# A nanobody against the helix and strand of an archaeal ACT domain

The surface this nanobody covers, on an ACT domain-containing protein from Archaea, consists mainly of a helix and a neighboring strand. Alanines and glycines keep the helix face low, leucines form a nonpolar patch beside them, and charged residues line the rim.

Target: MHKVDVVKLDSKGRILIPIDIRKTLGLREGMYLLLVADSERNEVRLTPFIDSGVKLARITVGLKDAPGALARIAGILAEIGVDLLFSESRTIRRGEEAEWIAVADLTNCNLDLDTMKEKLLADGRAISVRIEVYK

Starting nanobody: QVQLQESGGGLVQPGGSLRLSCAASGSIFGIQFLGWYRQPPGKQREWVATILSNGETGYADSVKGRFAISRDNAKNTVYLQMNDLKPEDTAVYYCNALRIFRNSWGQGTQVTVSS

Numbering runs sequentially along each chain, without an antibody scheme. All structures and outcomes here are computational predictions, not experimental measurements.

At the start, binder F33 rests against target L70, A74, L84 and W100, while binder Y37, W47, T50 and L52 cover the helix. Binder D61 forms salt bridges with target R72 and R125, and binder Q32 and N103 hydrogen-bond to the strand. Each mutant is made from the running best and compared with it, beginning with this design.

## CDR2 and the target helix

What does E56A, which trims an acidic CDR2 side chain to a methyl group, do?

Result: The calculation sees little difference, and the swap is not kept. Binder E56 lies against target P67 and G68 and hydrogen-bonds to the G68 backbone, whereas alanine only grazes G68. Those contacts appear dispensable.

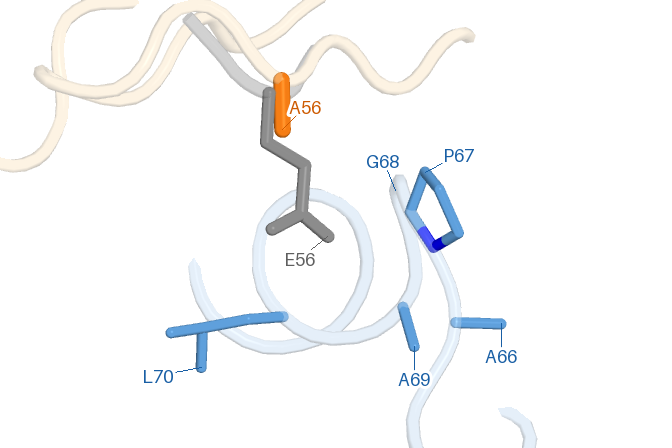
E56A near target P67 and G68, with the old side chain gray, the new one orange and target residues blue. Only one of the repeated predictions is pictured each time, with dashes for its possible hydrogen bonds; the text follows the consensus of the predictions, so the two can differ.

How does T50R + N103G fare, adding arginine in CDR2 and removing a side chain in CDR3?

Result: This mutant is far less likely to bind, by the model, and cannot be placed reliably. Arginine may crowd target A71, where binder T50 sits, and glycine cannot make asparagine's side-chain hydrogen bond to target D83. Either swap could be responsible.

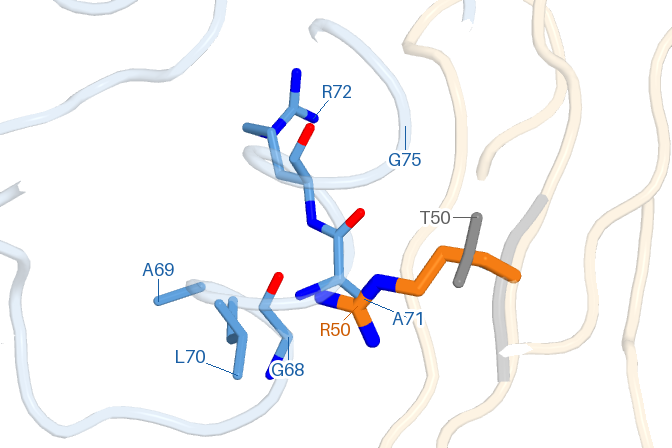
T50R laid onto the earlier design's pose, near target A71, R72 and G75.

What about G58R + Y59F, at adjacent CDR2 positions?

Result: The calculation strongly disfavors the pair and finds no dependable arrangement. Binder Y59 bonds to target R72 through its backbone, which phenylalanine retains. Suspicion therefore falls on the large arginine replacing a glycine close to target G68 and A71, though that swap is not tested alone.

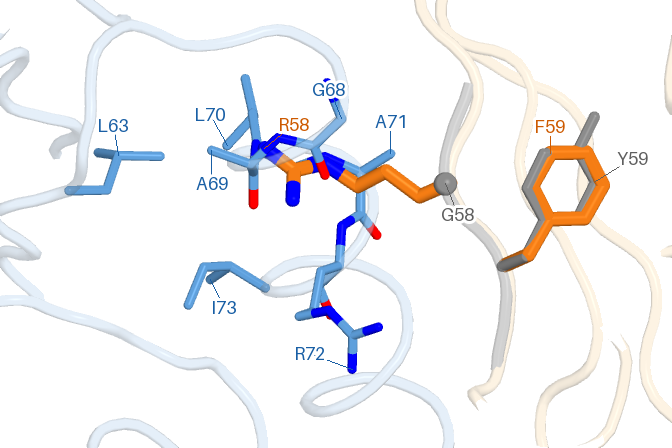
G58R + Y59F laid onto the earlier design's pose, near target G68, A71 and R72.

## The nonpolar patch between helix and strand

What happens when F33V + Y59S replaces aromatic rings in CDR1 and CDR2 with small side chains?

Result: Binding becomes less likely, by the model, and the geometry is uncertain. Valine probably cannot span target L70, A74, L84 and W100 as binder F33 does, but the serine's share is unknown.

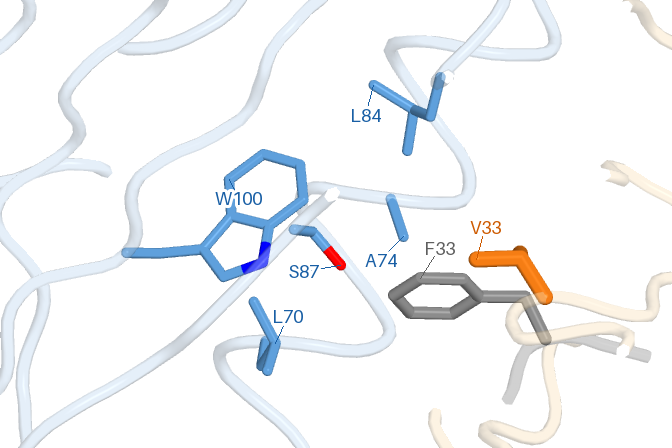
F33V beside target L70, A74, L84 and W100.

How does a somewhat longer branched chain, F33I, do on its own?

Result: It is disfavored by the calculation. No trustworthy contacts emerge, but since isoleucine is also hydrophobic, the patch seems to need the ring's reach or flat shape as well.

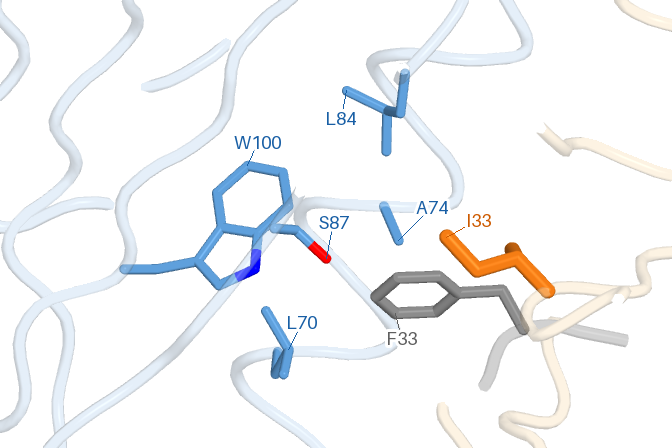
F33I with target L70, A74 and L84 around it.

What follows from L98K, which puts a positive charge in CDR3?

Result: By the model, the mutant is much less likely to bind. Binder L98 leans on target L84, and lysine may bring a charge into nonpolar surroundings with nothing to offset it. Its actual placement is unresolved.

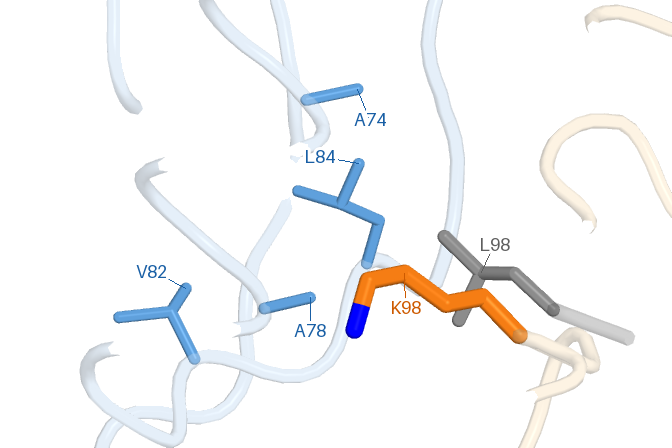
L98K near target A74, A78, V82 and L84.

And F33K + N103Y, with lysine in CDR1 and a ring in CDR3?

Result: The pair is heavily disfavored by the calculation, with no reliable complex. Lysine seems ill suited to the nonpolar site of binder F33, while tyrosine may disrupt the bond to target D83. Their effects cannot be separated.

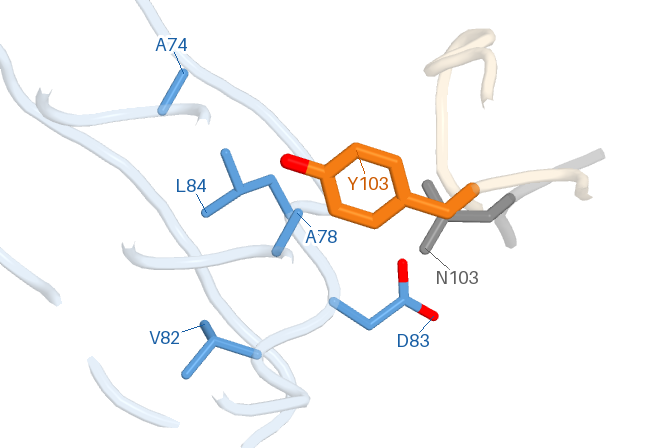
N103Y near target V82, D83 and L84.

What do two conservative swaps, F33L + Y59F, do together?

Result: The model rates this mutant less likely to bind and leaves its position unsettled. Binder residue 59 loses only a hydroxyl, whereas residue 33 loses the ring that bridges helix and strand, the more plausible cause.

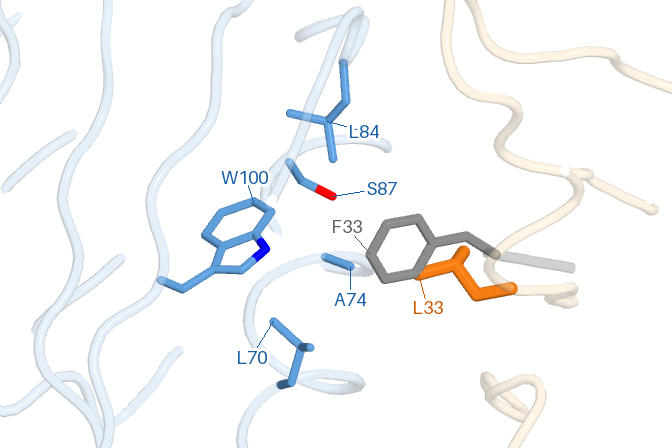
F33L, from the paired swap, beside target L70, L84 and W100.

What does F33L do alone?

Result: It is strongly disfavored by the calculation. Leucine, like isoleucine, apparently cannot fill the ring's place. Without dependable contacts, the milder loss alongside Y59F goes unexplained. The starting design remains the running best.

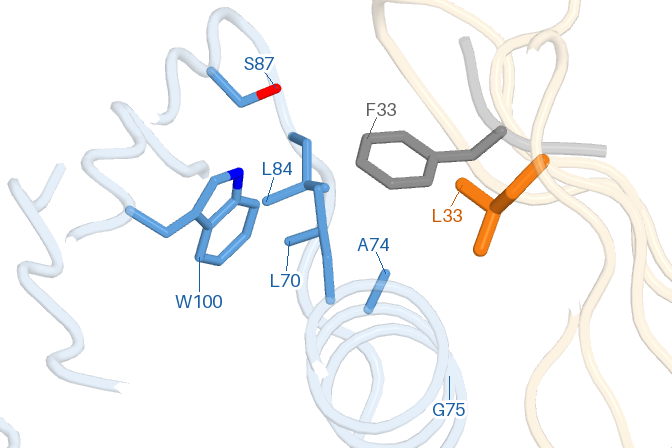
F33L among target L70, A74, G75 and L84.

## The edges of the interface

How does G58T + I100F fare, enlarging peripheral residues in CDR2 and CDR3?

Result: It is about as likely to bind, by the model, and is not kept. The nanobody shifts, bringing T58 against target A71 and G75 and F100 against target R45. Binder W47, L98 and F101 gain contacts, but binder Y37, W47 and T50 lose theirs with target A78, R72 and A71, respectively. Gains and losses may cancel.

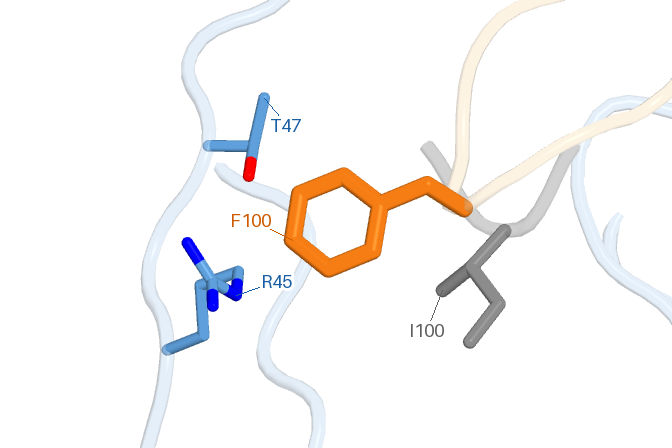
I100F near target R45 and T47, with the old binder laid onto the new pose.

What comes of Y59D, exchanging a CDR2 ring for a short acid?

Result: The calculation is essentially indifferent, so the running best stands. The backbone hydrogen bond to target R72 fades to a glancing contact, suggesting that neither this bond nor the ring is essential.

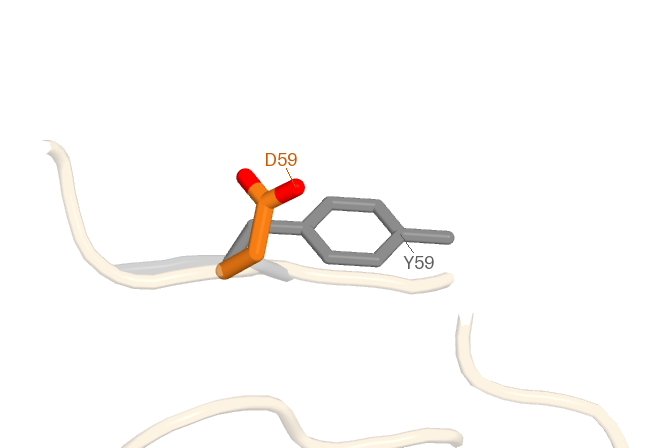
Y59D, with no target residue near enough to be drawn.

What about E56T + G58V, placing two branched side chains in CDR2?

Result: Binding is far less likely, by the model, and no clear placement emerges. Both positions lie near target G68, and branching may strain the loop there. Yet similarly shaped threonine is tolerated at binder position 58 alongside I100F, so the cause remains open.

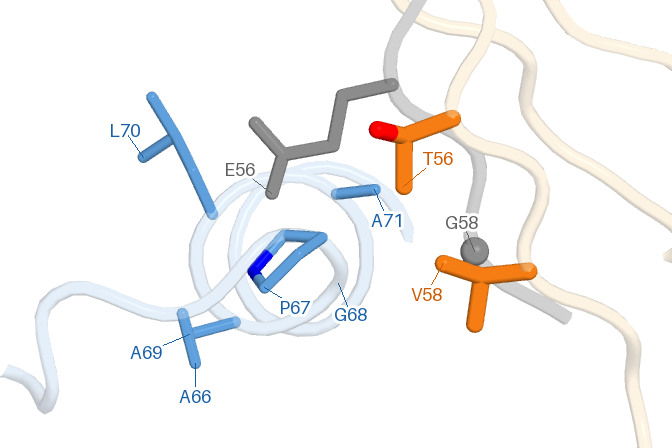
E56T + G58V beside target P67, G68 and A71.

## The loops along the strand and helix

What does L98Q, a polar but uncharged swap in CDR3, bring?

Result: The calculation favors it, and it becomes the running best. Glutamine keeps leucine's contact with target L84, reaches target A78 and hydrogen-bonds to the backbone of target A74. A neutral amide can pack and bond without burying a charge, which may explain the contrast with lysine.

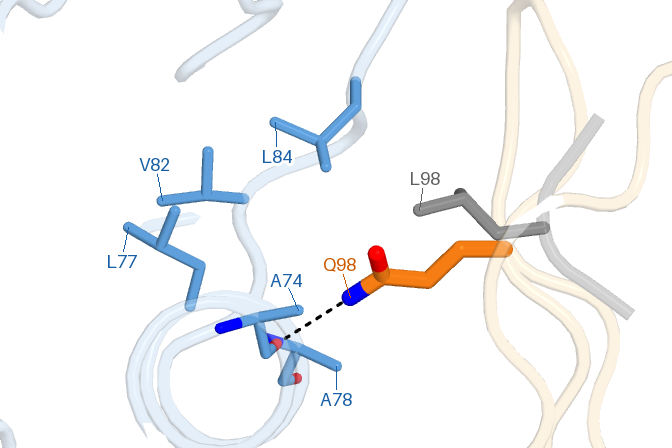
L98Q among target A74, A78 and L84.

What happens with R99E + F101Y, reversing one CDR3 charge and adding a hydroxyl nearby?

Result: This mutant is more likely to bind, by the model, and both swaps join L98Q in the running best. Binder F101 lies against target T47, F49 and L85; tyrosine keeps only the T47 packing but adds a hydrogen bond there. Binder residue 99 merely brushes target L84 before and after, so its contacts explain nothing. Neither swap can take sole credit.

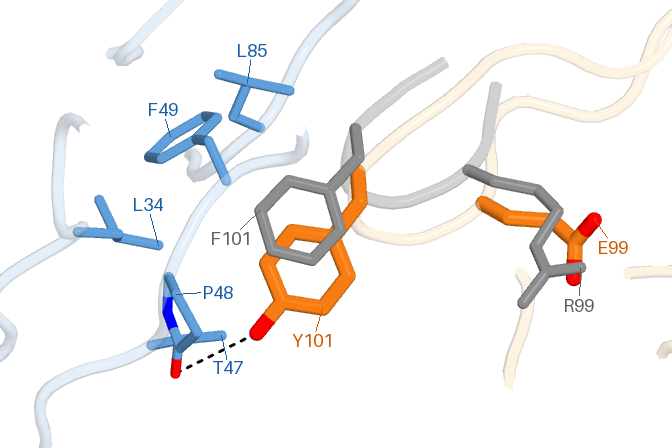
R99E + F101Y, with target T47, F49 and L85.

How does N103S, a shorter polar side chain in CDR3, compare?

Result: The calculation has no real preference, and asparagine stays. Serine holds the hydrogen bond to target D83 but loses one that binder N103 now makes to the target V82 backbone. Binder Q98 also moves its bond from the backbone of target A74 to that of L84. The D83 bond may be sufficient here.

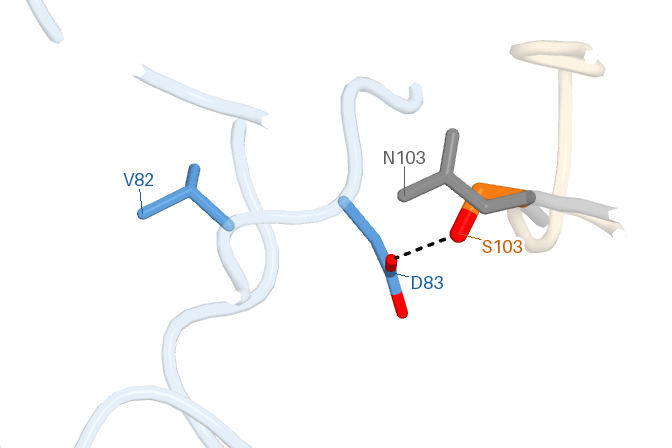
N103S beside target V82 and D83.

What is the effect of T50Y, a large ring in CDR2?

Result: The mutant is much less likely to bind, by the model, and its position is unreliable. Compact threonine fits against target A71, where tyrosine probably holds the two surfaces apart. Crowding would also fit the earlier mutant containing T50R.

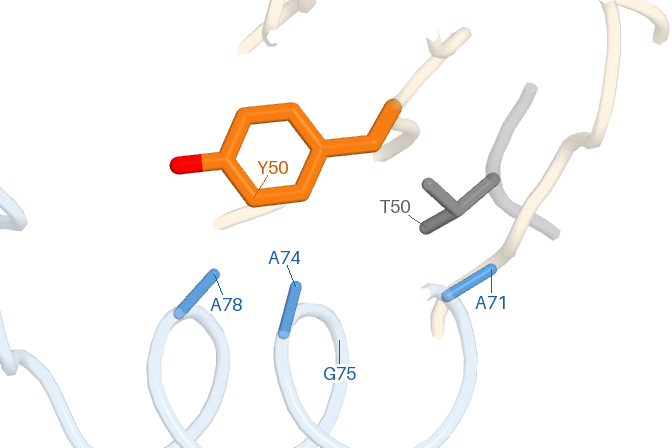
T50Y near target A71, A74 and G75.

What does Q32K, a longer, positively charged side chain in CDR1, change?

Result: It is favored by the calculation and enters the running best. Binder Q32 by now only skims target L70 and S87, whereas lysine hydrogen-bonds to both the side chain and backbone of S87. Binder E99 gains packing on target L84 and F86 and a bond to the S87 backbone, while binder Y101 loses its packing on target T47. Lysine may help position the oppositely charged E99.

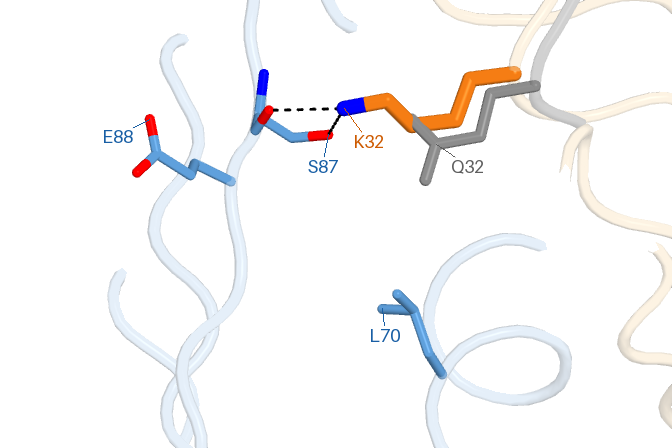
Q32K near target L70, S87 and E88.

And E99D, which keeps the CDR3 charge on a chain one carbon shorter?

Result: The calculation disfavors it, so glutamate stays. Binder E99 lies along target L84, F86 and S87 and hydrogen-bonds to S87, but aspartate scarcely reaches L84. Binder Q98 trades its hold on target A74 for packing on L84, and binder Y101 loses packing on target I50. Length seems to matter beyond charge.

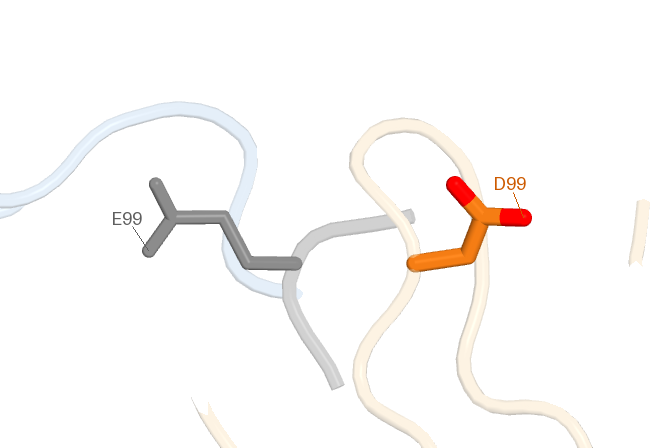
E99D, with the old binder laid onto the new pose and no target residue close enough to draw.

## The whole interface

The overall best design carries Q32K + L98Q + R99E + F101Y. By the model, it is far more likely to bind than the start, and its interface is predicted with confidence.

Final nanobody: QVQLQESGGGLVQPGGSLRLSCAASGSIFGIKFLGWYRQPPGKQREWVATILSNGETGYADSVKGRFAISRDNAKNTVYLQMNDLKPEDTAVYYCNAQEIYRNSWGQGTQVTVSS

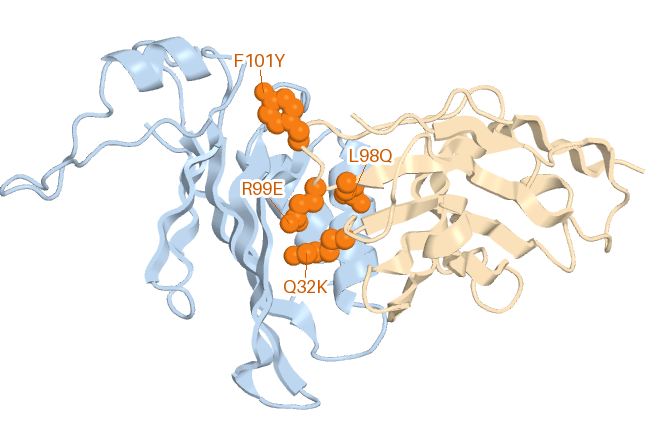
The final complex, with the target pale blue, the binder pale orange and the side chains that differ from the start as orange spheres.

Over the helix, the predictions favor phenylalanine at binder position 33, spanning target L70, A74 and L84, and a compact residue at binder position 50 against target A71. Binder Y37, W47 and L52 extend this packing. Binder D61 pairs with target R72 and R125, and binder R102 with target D51, D83 and D105, though none of these supporting positions is varied.

Toward the strand, the predictions favor polar side chains long enough to reach the target backbone: binder Q98 to target A74, and binder K32 and E99 to target S87. Binder Y101, tested only together with E99, bonds to the backbone of target I50, and either asparagine or serine at binder position 103 serves target D83. Binder positions 56 and 59 tolerate the single swaps tried.

The calculations argue against replacing the ring at binder position 33, adding bulk at 50, placing lysine at 98 or shortening the acid at 99. Arginine and valine at 58 also deserve caution, although each appears only in a pair.